# Antibody substitutions against the terminase small subunit

Target, the terminase small subunit: MGNCEKNDWTKTKQYRNLKRFMIQDLENAGLNREPYLDMVGQYMAFWVQLQMLNQDINERGICVEYQNGNNQMGVTDNKSVAAAVRVNARMESILASLGYKARALKSGASAASGEDDEL

Starting Fv, with heavy chain (HC) and light chain (LC) each numbered sequentially: VH: QVQLQQSGAEVKKPGESLKISCKGSGYSFTIFDIGWVRQMPGKGLEWMGIIDPAKSKTRYSPSFQGQVTISADKSISTAYMQWSSLKASDTAMYYCARIANNVVPTPFTRRLRYINIWGQGTMVTVSS VL: DIQMTQSPSTLSASVGDRVTITCRASQSVDDDVAWYQQKPGKAPKLLIYQASLLQSGVPSRFSGSESGTEFTLTISSLQPDDFATYYCQQYYKLLFTFGQGTKLEIK

Predicted structure:
Amino acid sequence: MGNCEKNDWTKTKQYRNLKRFMIQDLENAGLNREPYLDMVGQYMAFWVQLQMLNQDINERGICVEYQNGNNQMGVTDNKSVAAAVRVNARMESILASLGYKARALKSGASAASGEDDEL
Amino acid sequence: QVQLQQSGAEVKKPGESLKISCKGSGYSFTIFDIGWVRQMPGKGLEWMGIIDPAKSKTRYSPSFQGQVTISADKSISTAYMQWSSLKASDTAMYYCARIANNVVPTPFTRRLRYINIWGQGTMVTVSS
Amino acid sequence: DIQMTQSPSTLSASVGDRVTITCRASQSVDDDVAWYQQKPGKAPKLLIYQASLLQSGVPSRFSGSESGTEFTLTISSLQPDDFATYYCQQYYKLLFTFGQGTKLEIK
Repeated sequence: MGNCEKNDWTKTKQYRNLKRFMIQDLENAGLNREPYLDMVGQYMAFWVQLQMLNQDINERGICVEYQNGNNQMGVTDNKSVAAAVRVNARMESILASLGYKARALKSGASAASGEDDEL
Repeated sequence: QVQLQQSGAEVKKPGESLKISCKGSGYSFTIFDIGWVRQMPGKGLEWMGIIDPAKSKTRYSPSFQGQVTISADKSISTAYMQWSSLKASDTAMYYCARIANNVVPTPFTRRLRYINIWGQGTMVTVSS
Repeated sequence: DIQMTQSPSTLSASVGDRVTITCRASQSVDDDVAWYQQKPGKAPKLLIYQASLLQSGVPSRFSGSESGTEFTLTISSLQPDDFATYYCQQYYKLLFTFGQGTKLEIK
């Protein structure tokens, strides 16, 4: 609560650009109306929540250290991870209901598919 | 407590080899990338390179490509920087850094790659 | 490469002053900019990420803002603890780059 009160993800360029993209996409599809507008609103609310949960994971680092040798995330005791997974699942469900496909997500605003970010 | 603990200061002569270490503790080492930053005496911060310790994949800044080797041993939660032949111009403070990660993927959002944890630094002095 | 040009290089100010440090990116970096504070002999410390978001534990007198490719760090009322060197950094592309630094000195 205290740390979250200082940060307002709705004021970031990422938030504004994503919301604009999703609304424009609805308009282009002739769906710029209810209930689709409400679904975009819900998606953006969960998007903010997910950013805050990932912020907590980055800041507290209370995950138990372990070795499994693969790309797996090793977490225990940080409840934000389980919550983030549930929020992400809800966001994916909304995207599916809005008709998004994987290729459309990659061609959308701010998609995390740039080759310059890959190791 | 999340921290990066670096190996101690080094005094070396030109031509000698050196491997410095950065041990991560208090978190799951392989879910965050580790970066390295150089700071020459009285100068600013310079990005050197990054490693994904889970995959042992590296990317170097062009200025440092071929000049150093970045590696990691995930079994002991440790990243390394290594010189095969030090030069006097390698005299600097070297920081390791933990890079933020979207631990749970965020659709439509670029990866956040700011430095959220810094090691204490390893001073390397190379002089005749 | 994305260049981050910081200004001023050195800034002299008194306790209680409002100070502003500017960083300009050579191309669009969205809001993928961080600010770090470094005191002599110490490791840098994260202050701001995503141009405007405050790292946990950083005093609210620090703030960040953006306009196009220009990014600003502001200290609303300078405290003795704030005399340090400040760096911006872009993380829009993996080849991260830092600004040259701004040394904030006591007047």

All structures and binding effects here are predicted by computer rather than measured.

## Step 1: HC V103A and LC L53D

The way I see it, this pair is a large loss for predicted binding. HC V103 originally rests against target I57, and LC L53 against target N7, W9 and T12, but the variant cannot be placed reliably. Shrinking one hydrophobic side chain and charging the other could each be costly.

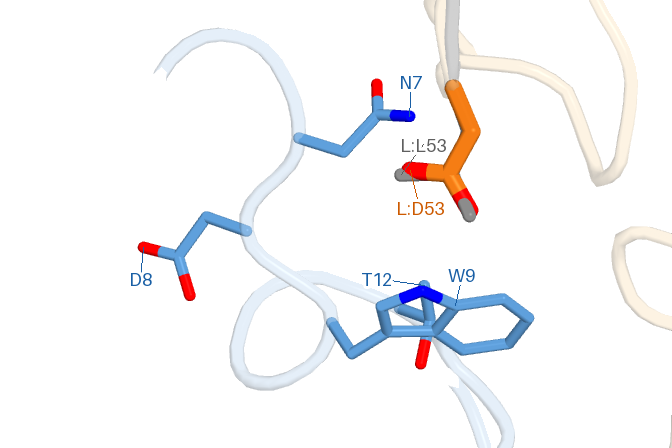
LC L53D overlaid on the earlier pose near target N7, W9 and T12, with the old side chain gray, the new one orange and target residues blue. The close-ups each come from a single predicted structure, whose polar contacts are dashed; the discussion ignores those that don't recur across predictions.

## Step 2: LC L53I

Here the predicted binding is stronger than the starting design's. Isoleucine keeps leucine's contacts with target N7, W9 and T12, and its branching may fit that surface better. Backbone hydrogen bonds to target N54 also shift from HC V104 to HC N101 and V103. This variant becomes the incumbent, the best design so far.

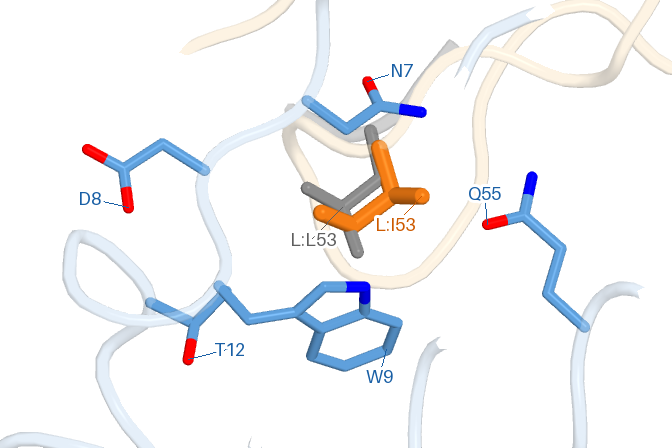
LC L53I with target N7, W9 and T12.

## Step 3: HC R113Y, LC D30F and LC L94F

Predicted binding deteriorates after these substitutions. HC 113 trades a salt bridge with target D117 for contacts with A109 and A111. LC 94 stops nestling against target D117 and L119, while LC F30 stays peripheral. A looser hold on the target's tail may be responsible, and the incumbent stands.

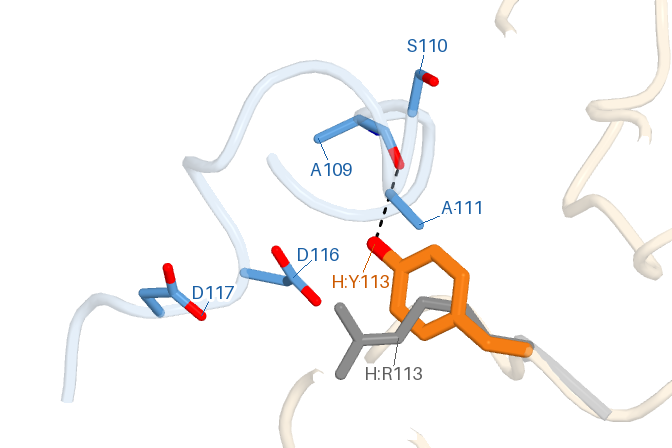
HC R113Y with target A109, A111 and D117.

## Step 4: LC L94Y

LC L94Y yields a binder predicted to grip about as firmly as the incumbent, and is not kept. Tyrosine gives up leucine's contacts with target D117 and L119, and the HC R113 salt bridge disappears. Those losses alone therefore seem insufficient to explain step 3.

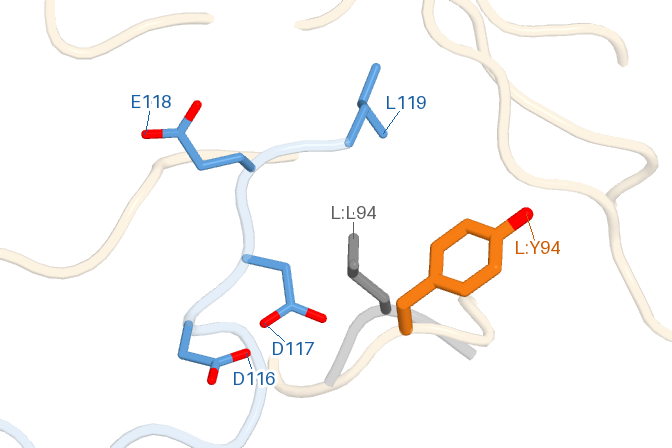
LC L94Y with target D117 and L119.

## Step 5: LC D30K and LC Y92H

I read this pair as a large predicted loss, so it is dropped. LC D30 and Y92 only graze target K13 and D117, respectively, yet the variant has no dependable pose. A new lysine near target K13 could be repelled, though neither substitution is tested alone.

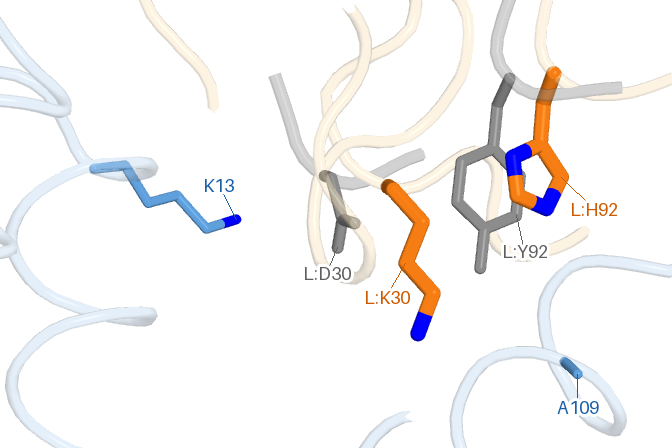
LC Y92H and D30K with target K13 and A109.

## Step 6: LC Q55L

This variant's computed binding is on par with that of the incumbent, which stays. Leucine preserves the contact with target E59 but loses a backbone hydrogen bond to N3, suggesting that this bond matters little.

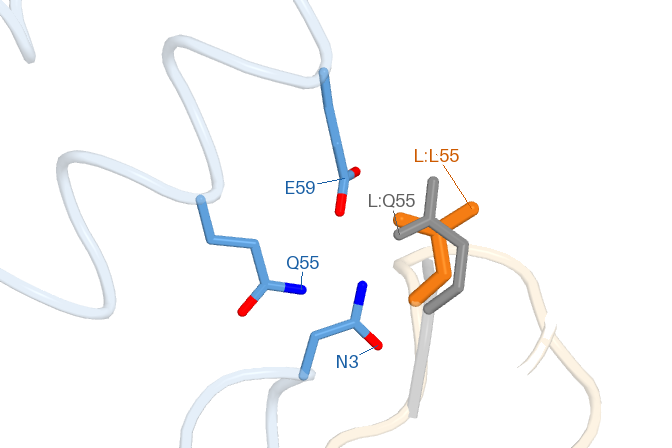
LC Q55L with target N3 and E59.

## Step 7: HC R59V, N101D and F108R

Predicted binding deteriorates sharply, and the trio is discarded. In the incumbent, HC R59 hydrogen-bonds to the target D116 backbone, the HC N101 backbone to N54 and N58, and HC F108 lies against L18, F21 and L105. No credible pose emerges for the variant. Putting a charge in that hydrophobic patch is one plausible cause.

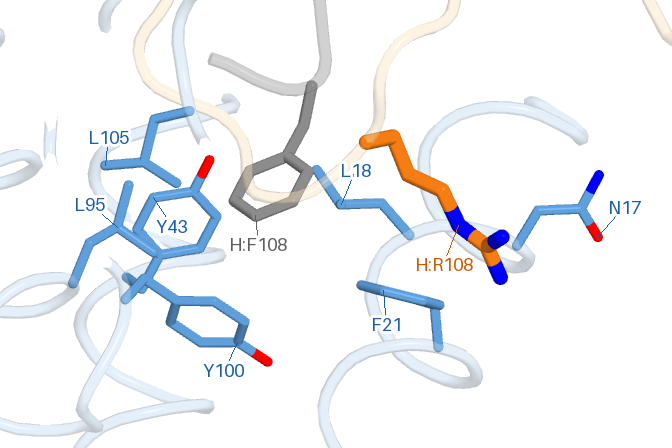
HC F108R with target L18, F21 and L105.

## Step 8: HC N102R

HC N102R leaves the modelled grip about as firm as before. Asparagine merely brushes target N54, whereas arginine lies against it and hydrogen-bonds to Q51. The added contacts bring no evident benefit, and the incumbent stays.

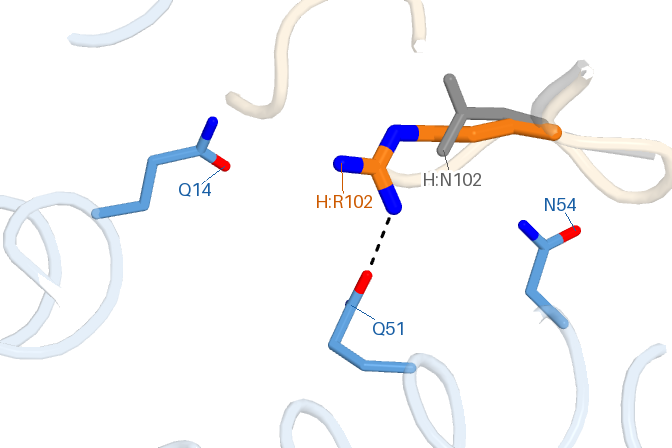
HC N102R with target Q51 and N54.

## Step 9: HC N102K and LC K93H

To my eye, this pair is a large loss for predicted binding, and it is set aside. HC N102 is marginal to target N54, and LC K93 to D116 and D117, yet the variant's placement is uncertain. Since HC 102 tolerates arginine, removing the LC lysine near the acidic tail is a suspect, though an unproven one.

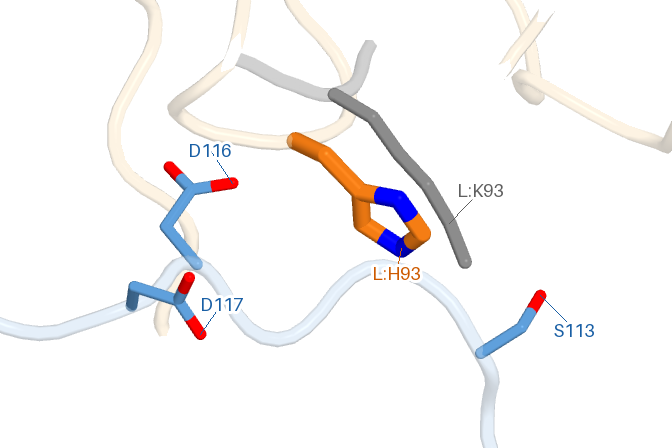
LC K93H with target D116 and D117.

## Step 10: HC R59M and LC D31N

The binding predicted here is far weaker than the incumbent's, so neither substitution survives. HC R59 and LC D31 hydrogen-bond to the backbones of target D116 and K13, respectively, and without them no reliable pose forms. Each substitution removes a charge complementary to its target neighbor, so either may contribute.

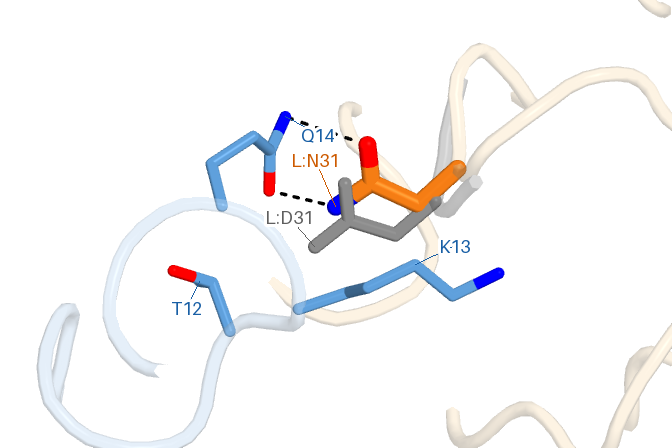
LC D31N with target T12, K13 and Q14.

## Step 11: HC I51M

Predicted binding remains comparable after HC I51M. Both side chains are at the very edge of contact with target L119, probably too remote to matter. The incumbent is unchanged.

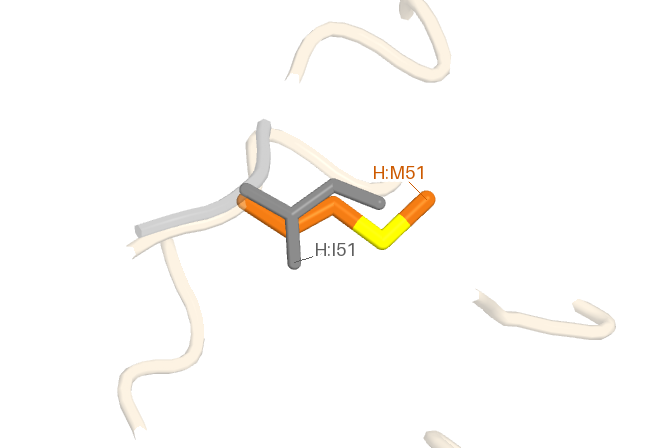
HC I51M, with no target residue near enough to draw.

## Step 12: LC D31Y

LC D31Y yields a binder expected to grip far less firmly, and is rejected. Aspartate sits against target K13 and hydrogen-bonds to its backbone, while the tyrosine variant finds no trustworthy pose. This lone substitution suggests that the site prefers a small acidic side chain, consistent with step 10.

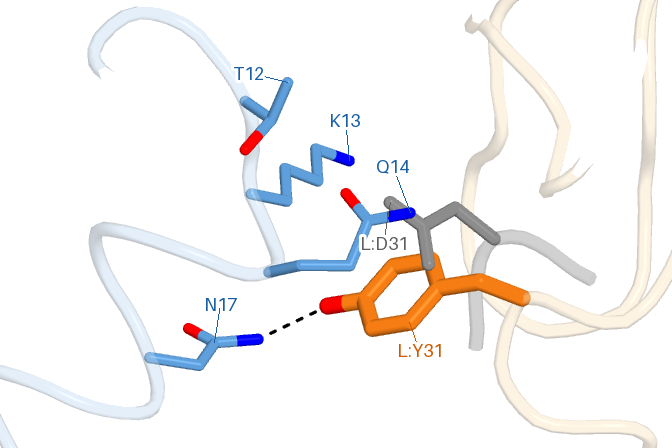
LC D31Y with target T12, K13 and Q14.

## Step 13: HC D33Y

As I see it, HC D33Y is a gain for predicted binding. Aspartate hardly reaches target L119, whereas tyrosine both covers it and hydrogen-bonds to its backbone. HC R59 also gains a salt bridge to target D116, although HC R113 loses its bridge to D117. Replacing a negative charge beside the acidic tail with a longer, aromatic hydrogen-bond donor probably helps. This is the new incumbent.

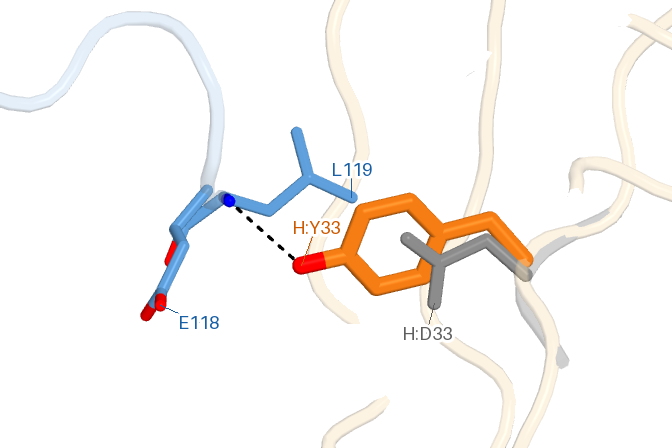
HC D33Y with target E118 and L119.

## Step 14: HC V103L and V104F

This variant's predicted binding is stronger than the incumbent's, and both substitutions carry forward. HC L103 retains the contact with target I57. HC F104 keeps L50, A84 and V85 and reaches V81, giving up N88 and a backbone hydrogen bond to N54 in this model. Larger hydrophobic side chains plausibly cover these helices better, though their separate contributions are unknown.

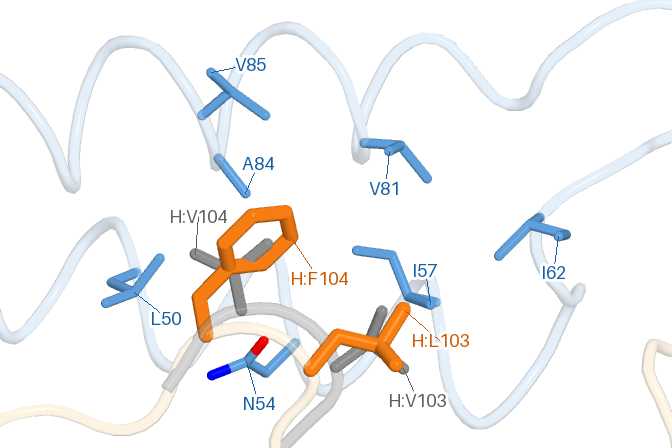
HC V104F and V103L with target L50, I57, V81, A84 and V85.

## Step 15: LC L54F

Computed binding stays comparable after LC L54F, so the incumbent remains. The ring adds packing against target K6 and N7, and backbone hydrogen bonds to N7 and Q55 persist. The bond to N3 and some HC contacts with target L119 are lost, perhaps offsetting the addition.

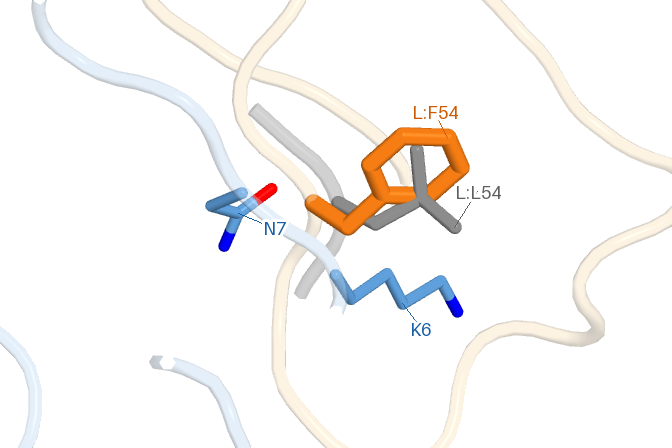
LC L54F with target K6 and N7.

## Step 16: HC T109D

HC T109D yields a binder predicted to grip less firmly, and is not adopted. Aspartate still hydrogen-bonds to target W47 but lacks threonine's packing against it, and HC R59 loses its D116 salt bridge. The tryptophan seems to favor a neutral partner offering both kinds of contact.

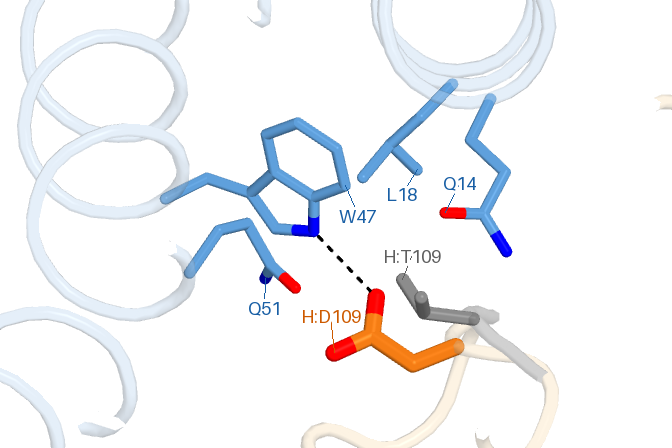
HC T109D with target Q14, L18 and W47.

## Step 17: HC F108L, LC Y49F and LC L54F

I read this trio as a gain for predicted binding, and it becomes the incumbent. HC L108 keeps target L18, F21 and L105, loses Y100, and forms a backbone-to-backbone hydrogen bond with G108. LC F49 still lies against target W9 and Q55, without tyrosine's hydrogen bond to Q55. LC F54 repeats its step 15 contacts. Because LC L54F alone makes no clear difference, the benefit probably involves the other substitutions or the combination.

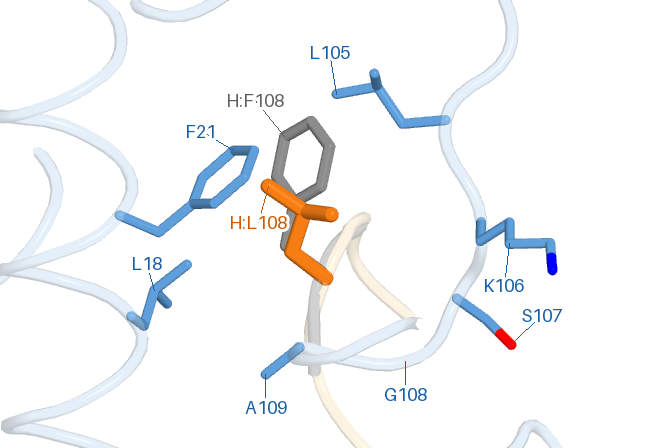
HC F108L with target L18, F21, L105 and G108.

## The resulting design

The step 17 variant is the best overall, with a confidently modelled interface and far stronger predicted binding than the start. It carries HC D33Y, V103L, V104F and F108L, plus LC Y49F, L53I and L54F.

Final sequence: VH: QVQLQQSGAEVKKPGESLKISCKGSGYSFTIFYIGWVRQMPGKGLEWMGIIDPAKSKTRYSPSFQGQVTISADKSISTAYMQWSSLKASDTAMYYCARIANNLFPTPLTRRLRYINIWGQGTMVTVSS VL: DIQMTQSPSTLSASVGDRVTITCRASQSVDDDVAWYQQKPGKAPKLLIFQASIFQSGVPSRFSGSESGTEFTLTISSLQPDDFATYYCQQYYKLLFTFGQGTKLEIK

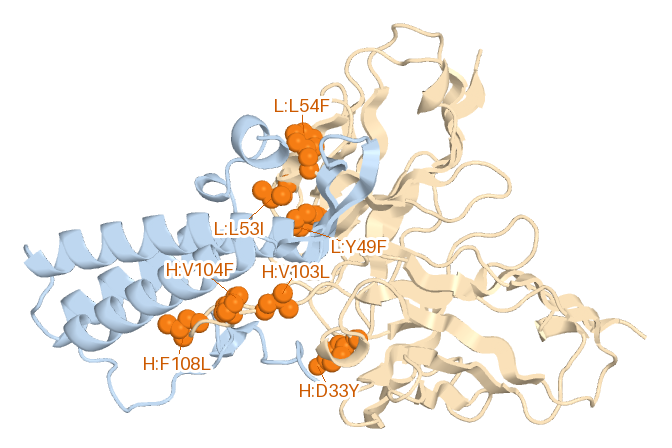
The final complex, with the target pale blue, the binder pale orange and side chains that differ from the start as orange spheres.

## What this target wants

The predictions favor hydrophobic side chains along HC CDR3: leucine at 103 against target I57, phenylalanine at 104 against L50, A84 and V85, and leucine at 108 against L18, F21 and L105. Each of these arrives in a combination. At HC 109, threonine suits target W47 better than aspartate.

Around target N7 and W9, the models favor isoleucine at LC 53 and accommodate phenylalanines at LC 49 and 54. Near target K13, they favor keeping aspartate at LC 31. At the tail, they favor HC Y33 against target L119, with basic residues such as HC R59 and LC K93 retained near D116.

The clearest substitutions to avoid are LC D31Y and HC T109D. Adding charge at the hydrophobic positions LC 53 and HC 108, or lysine at LC 30, also looks risky, although that evidence comes only from combined substitutions.